A minibinder for a phage VRR-NUC domain-containing protein

The target is a VRR-NUC domain-containing protein from an uncultured Caudovirales phage. The site consists of a largely hydrophobic patch of strands, a helix bearing both nonpolar and charged side chains, and the neighbouring loops.

Target sequence, possibly a single domain of the protein: MHQFIHVRVPVGKRLPMTVSEKIFQDQVIKVARMQQWLVFHASPSSPRPGVWRSDGNGFPDLVLVSTSVPSRGVIFCELKTAEGKLSAEQEKYARCLINAGIEYHLWRPRDLDAIAARLGRQAKIQ

The starting binder has 65 residues and four helices: MEETKEEREERERSALARFLKAIANGDSKKAAELMRTKDGADAMMAGRSMDPEEFIAYIREYLSQ

Structure prediction before any mutation:
Amino acid sequence: MHQFIHVRVPVGKRLPMTVSEKIFQDQVIKVARMQQWLVFHASPSSPRPGVWRSDGNGFPDLVLVSTSVPSRGVIFCELKTAEGKLSAEQEKYARCLINAGIEYHLWRPRDLDAIAARLGRQAKIQ
Amino acid sequence: MEETKEEREERERSALARFLKAIANGDSKKAAELMRTKDGADAMMAGRSMDPEEFIAYIREYLSQ
């Protein structure tokens, strides 16, 4: 087996996002900011000393909050490559948000047109 | 101000609760207002600090009101 990256995941620590996931995330963030959304994204670093939660706690990658067009609302979303899957923790968070009536998306690069449409300033306000 | 760990966690979870309630009520203006302040950072901290099971229980309890 050829290891291109250290695949050992220590307890309490997660592997970094892949390069293609990072590129896709940056694209989505750029579109969101250009369309006047506040973007809050998960940091790979610990939220506080002594209160470490890895990416494995499943909280979505991004929270998008519309500022210029309030009716566009709030979106929680997880970003994956075409081959990526939600972890069990990510699935639990997603189910909870969806069951609570909160807008949640699992977005992949193939969804980029839909993402642009959903985040666009031309989205219907009515 | 010297805040205990328990006081900080409660503050952060309270911020998350208010954010989620604004969303559930369809009050996107309130949700945006919360996220522009320290409450937004506190809410994100709470969400990232909770296990999925804690989050599910919290959502059921708080949003069922």

All structures and outcomes here are computed rather than measured, with each effect reflecting how a predicted interface is rated. Each trial alters the template, meaning the best design so far, and is compared with it.

1. The substitution E12Q neutralizes a glutamate in binder helix 1 that forms a salt bridge with target R48. It is predicted to impair binding. Glutamine finds no steady partner, and binder M45 also loses its contact with that arginine, which suggests that the negative charge helps hold this target loop against the binder.

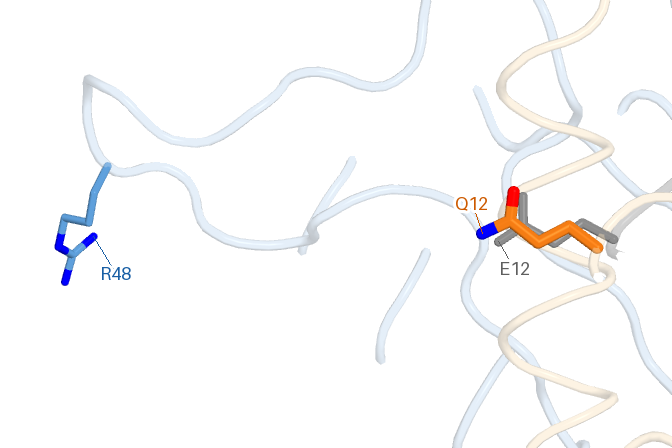
E12Q and target R48, with the old side chain in gray, the new one in orange and the target residue in blue. Only one of the repeated predictions is pictured each time, with dashes for its possible hydrogen bonds; some don't hold up in repeat predictions, and the text doesn't count them.

2. G26R alters a binder loop residue with no steady target contact, while A32L enlarges a helix 2 alanine that grazes target L38, V65 and S66. The pair is predicted to improve binding, and both enter the template. L32 rests against target L38, V65 and T67, and binder F19 gains target V74, whereas R26 remains unengaged. Fuller hydrophobic packing is the likely reason, although this trial does not separate the substitutions.

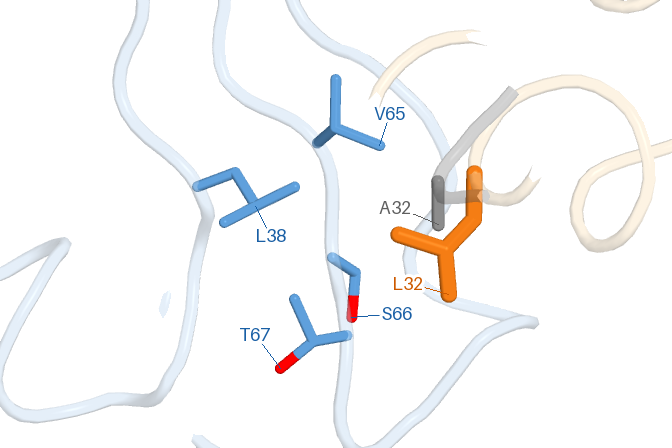
A32L with target L38, V65, S66 and T67.

3. In binder helix 4, E53K reverses the charge of a residue that forms a salt bridge with target K92. The reversal is predicted to impair binding. K53 makes no lasting contact, and although binder R48 gains packing against target F59, this apparently cannot make up for the lost ion pair.

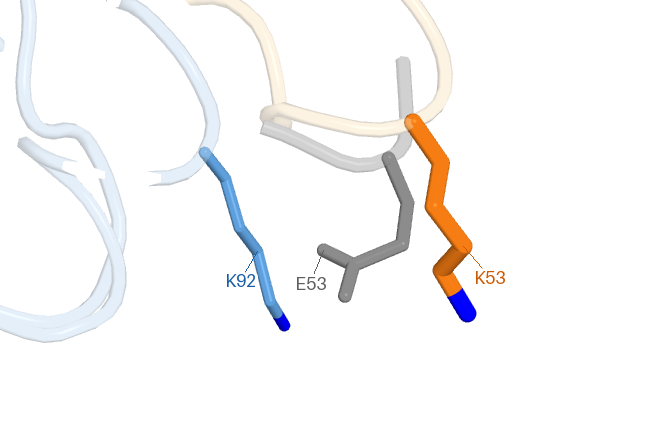
E53K beside target K92.

4. R48E and M50L are made together. Binder R48, in helix 3, lies against target A42, S43 and P44 and has a backbone hydrogen bond to N57; the backbone of binder M50, in the following loop, bonds to target N57 and Y93. The combination is predicted to impair binding severely. The binder can no longer be placed reliably, so neither new contacts nor individual responsibility can be assigned.

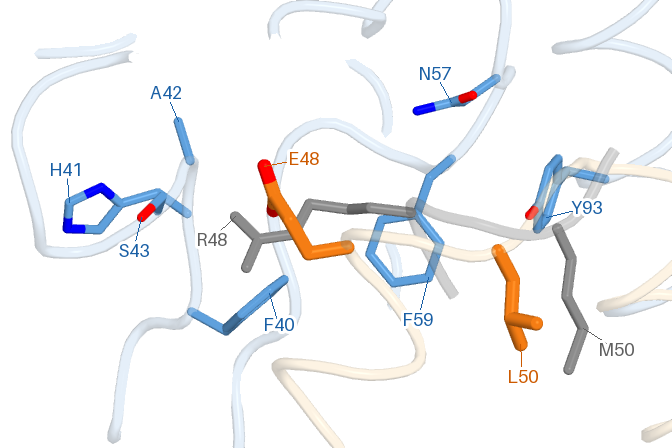
R48E and M50L among target residues including A42, S43, N57 and Y93.

5. M44Y replaces a helix 3 methionine seated on target F40, F59 and V63, and L63H replaces a helix 4 leucine that brushes target A100. Binding is predicted to be greatly impaired. Y44 keeps those partners, adds target H41 and hydrogen bonds to the backbone of A42, while H63 packs against A100. However, the binder shifts, and its F19 and I23 lose some strand contacts. The bulkier tyrosine may gain local contacts at the expense of the overall fit, though L63H could also contribute.

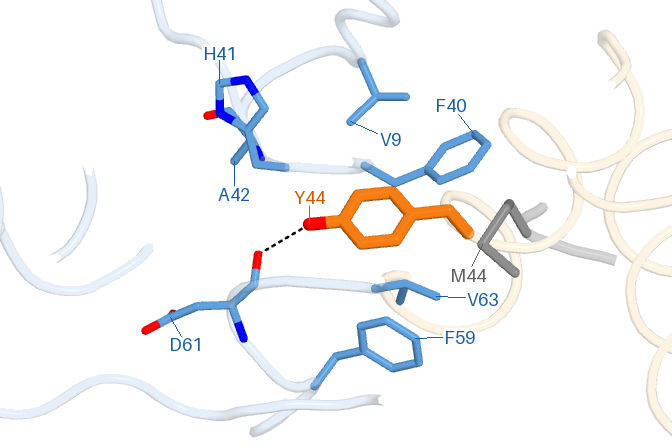
M44Y among target residues including F40, H41, A42, F59 and V63.

6. R48N shortens the binder arginine that lies along target A42, S43 and P44, and removes its charge. This is predicted to impair binding. Asparagine retains the backbone hydrogen bond to target N57 but loses the packing, probably because it cannot reach across the loop.

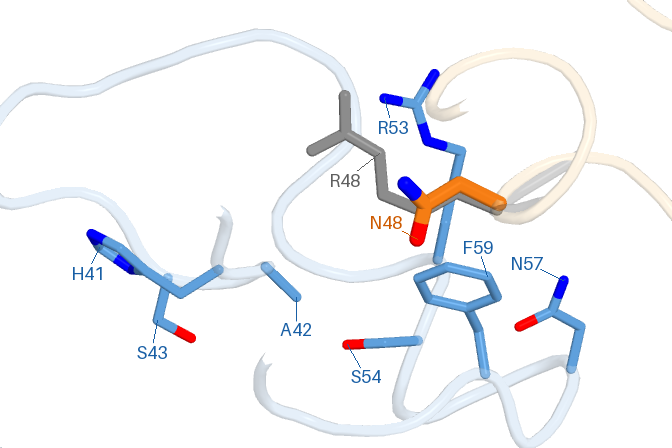
Binder R48N near target A42, S43, R53 and N57.

7. I23F changes a helix 1 residue in contact with target V74, F76 and I102, while F55W changes a helix 4 residue in contact with target Y93, C96 and L97. Together they are predicted to impair binding sharply, and no dependable bound arrangement emerges. Both substitutions add bulk, so one or both may exceed the space available.

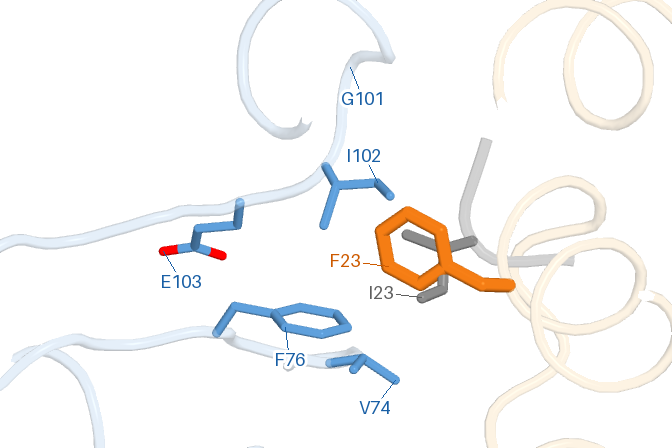
I23F near target V74, F76 and I102.

8. L32S puts serine in place of the leucine covering target L38, V65 and T67, and R48K exchanges the binder arginine on target A42, S43 and P44 for lysine. A large impairment of binding is predicted, with the binder's position left uncertain. Since lysine preserves the charge, weaker packing at one or both sites is a plausible cause.

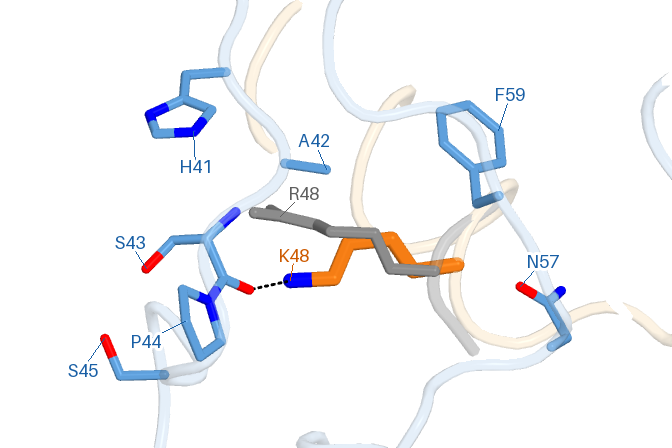
Binder R48K near target A42, S43, P44 and N57.

9. R26N changes the binder's unengaged loop residue, and I56A trims a helix 4 side chain that rests on target C96. The two are predicted to improve binding and are carried forward. N26 has no steady partner, and A56 only skims C96. Binder R48 gains target F59 and binder I59 gains target A100, while binder I23 loses target I102. A smaller residue may let helix 4 settle differently, but an effect of the loop substitution is also possible.

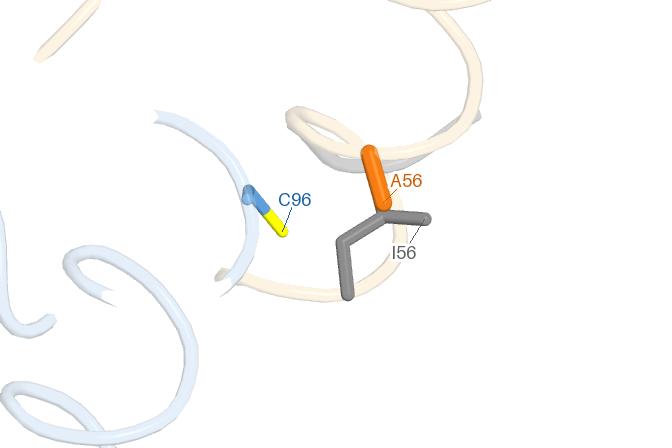
I56A beside target C96.

10. L32S is now made alone, at the leucine that contacts target L38, V65 and T67. It is predicted to impair binding. Serine makes only glancing contact with these residues and S66. This isolates the value of leucine here, presumably as cover for a nonpolar surface that a small polar side chain leaves exposed.

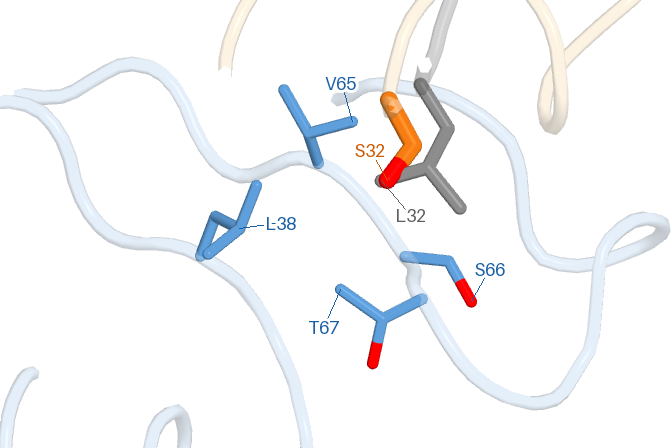
L32S with target L38, V65, S66 and T67.

11. E12D shortens the binder glutamate that initially pairs with target R48 but has no steady contact in the present template. Binding is predicted to be impaired. Aspartate has no steady partner either, and binder I23 regains target I102. The contacts do not explain the result, though together with E12Q it suggests that both length and charge matter.

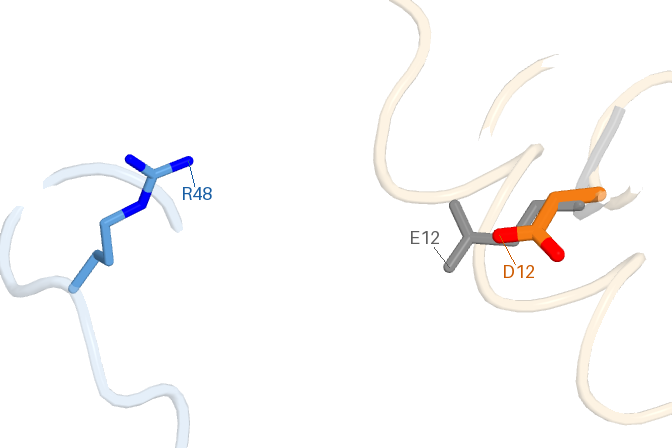
E12D and target R48.

12. F19L and M44L introduce leucines over the target's strands, where binder F19 touches V63, V65, V74 and F76, and binder M44 touches F40, F59 and V63. Predicted binding is essentially unchanged, and the template stays as it is. L19 has no persistent contact, L44 keeps target F40 and F59, and binder I23 picks up target I102. The tolerance is surprising given the lost packing; this patch may accept more than one hydrophobic arrangement.

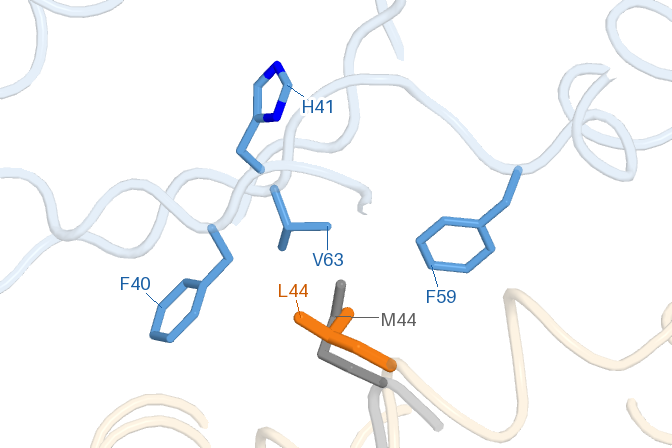
M44L with target F40, H41, F59 and V63.

13. R8L removes a helix 1 charge that lies near target R48 in the starting design but has no steady contact in the template. The substitution is predicted to leave binding about the same and is not retained. L8 is also unengaged, and binder I23 again reaches target I102. Position 8 appears to be peripheral.

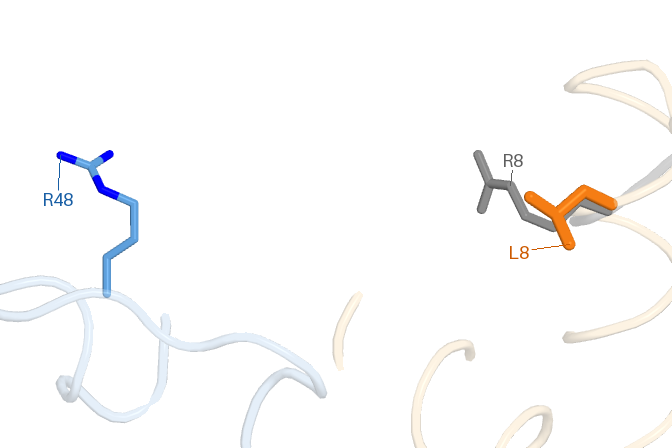
R8L and target R48.

14. P52T replaces the proline near the start of binder helix 4, which nestles against target E89, K92 and Y93. The change is predicted to impair binding. Threonine touches the same residues, but the salt bridge from binder E53 to K92 disappears, as do contacts of binder F19 with target V65 and binder I59 with target A100. Proline's rigid ring may help position the helix and its neighbours.

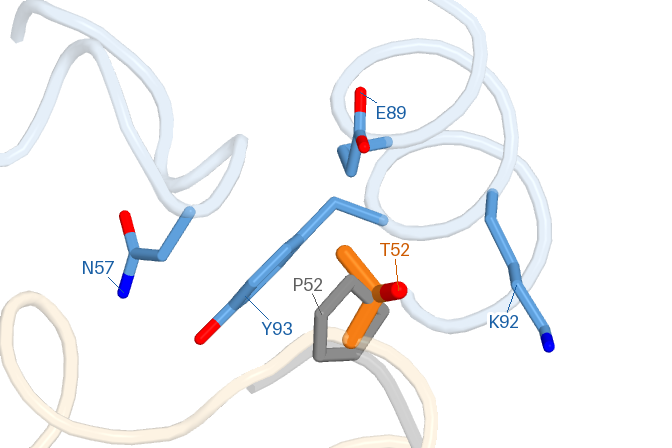
P52T with target N57, E89, K92 and Y93.

15. L16M alters a helix 1 leucine that makes no steady contact with the target. It is predicted to improve binding and joins the template. M16 reaches target F59, and binder K29 gains contact with target P70. Methionine is longer and more flexible than leucine, which probably lets it meet the aromatic ring.

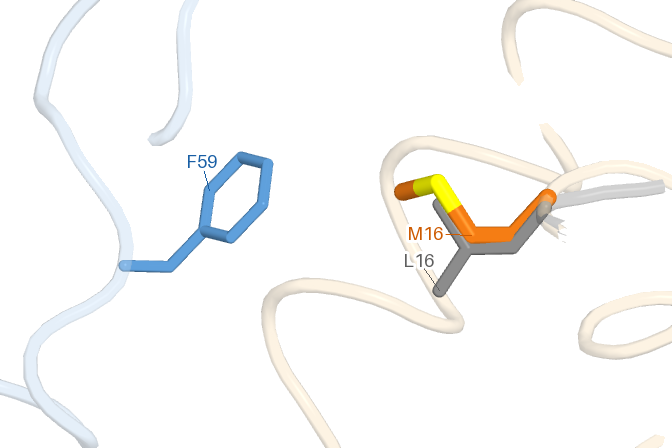
L16M beside target F59.

16. R48N is combined with M50S. In this template, binder R48 packs against target A42, hydrogen bonds to its backbone and sits near the like charge of target R53. The backbones of both binder residues bond to target N57, and that of M50 also to Y93. The pair is predicted to impair binding greatly. The binder shifts, with N48 keeping only the N57 bond and S50 only the Y93 bond. R48N is already unfavourable alone in an earlier template, and losing methionine may further unsettle the loop.

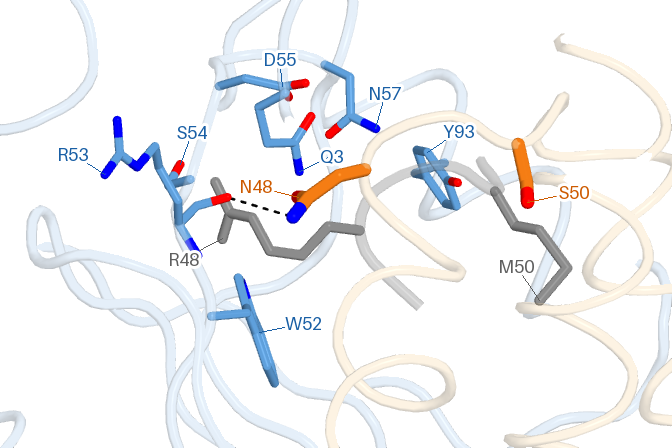
R48N and M50S near target R53, N57 and Y93, with the old binder laid onto the new pose.

17. I23L moves the branch point of a side chain resting on target V74 and F76, while S49I enlarges a helix 3 serine that grazes target N57. Binding is predicted to be strongly impaired. L23 keeps its partners and adds target I102, I49 lightly touches target R48 and N57, and binder F19 loses target V65. These modest changes do not account for so large an effect, and either substitution could be responsible.

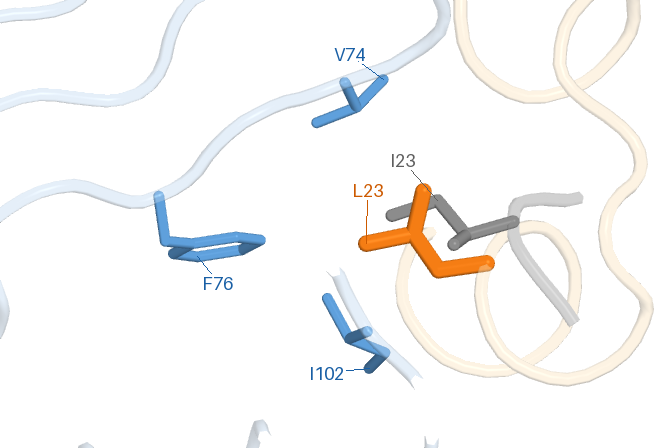
I23L with target V74, F76 and I102.

18. R8N changes the binder's unengaged helix 1 arginine, and I23R replaces the isoleucine on target V74 and F76. They are predicted to impair binding severely. In a shifted complex, R23 merely brushes target S71, N8 meets target W52, and binder M16 and F19 lose packing. The cost of burying a charge on the hydrophobic strands is a likely cause, although I23R is not tested alone.

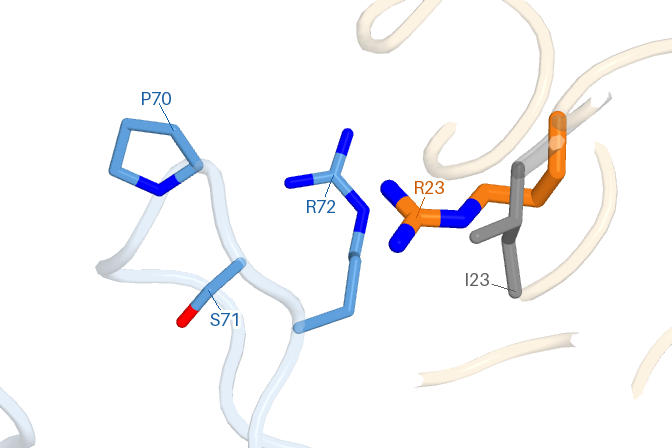
I23R with target P70, S71 and R72, the old binder being laid onto the new pose.

19. M35L alters a helix 2 residue lying on target F40 and V65, and E53D shortens the binder's partner for target K92. The combination is predicted to impair binding greatly. Both new residues retain those contacts, yet binder F19 loses target V65 and V74, and binder M44 loses target F59. Shorter side chains may keep their partners only by straining the surrounding fit, but their separate effects are unknown.

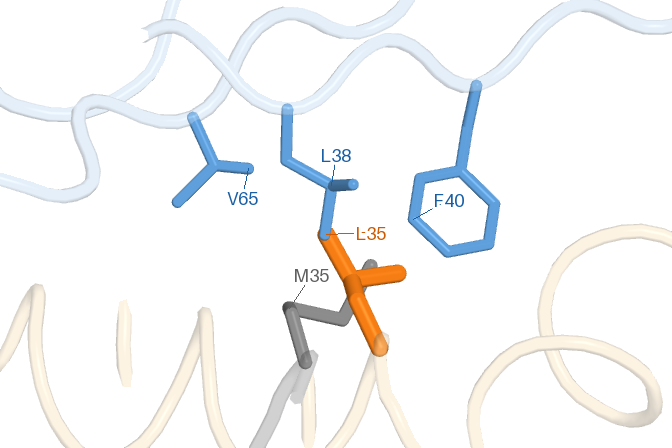
M35L with target L38, F40 and V65.

The best design is the template from trial 15. It differs from the start by L16M, G26N, A32L and I56A, has a confidently modelled interface, and is predicted to bind far better.

Final sequence: MEETKEEREERERSAMARFLKAIANNDSKKALELMRTKDGADAMMAGRSMDPEEFAAYIREYLSQ

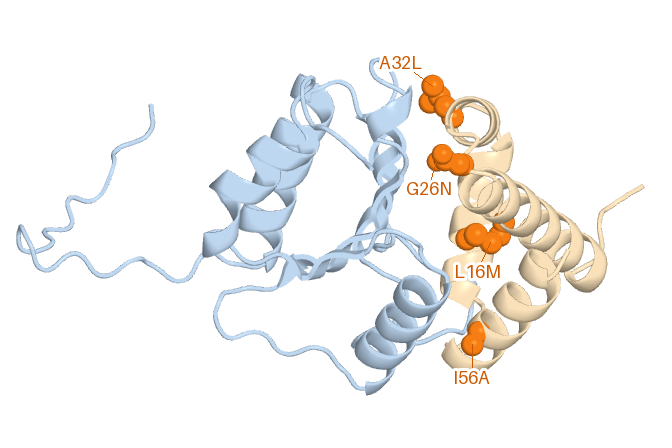
The final complex, with the target in pale blue, the binder in pale orange and side chains that differ from the start as orange spheres.

The predictions favour a binder that covers the target's strands with well-fitted hydrophobic side chains. The clearest evidence is for leucine at binder position 32, against target L38, V65 and T67, and methionine at 16, reaching the nearby loop residue F59. Binder F19, I23, M35 and M44 complete this surface, although leucines at 19 and 44 are tolerated together. Against the target helix, the favoured binder places P52 and F55 on Y93 and pairs E53 with K92; alanine suffices at 56, at least alongside N26.

At the target's loops, the predictions favour glutamate at binder position 12 for target R48, a long arginine at binder position 48 beside target A42, and backbone hydrogen bonds from binder G47, R48 and M50 to target N57 or Y93. They disfavour small polar residues at 32 or 48, a neutralized or shortened side chain at 12, charge reversal at 53 and threonine at 52. Paired substitutions also caution, less conclusively, against larger aromatic residues at 23, 44 or 55 and a charge at 23. Even a conservative pair such as M35L and E53D can impair predicted binding, so the fit of the whole interface appears to matter more than the contacts of any one side chain.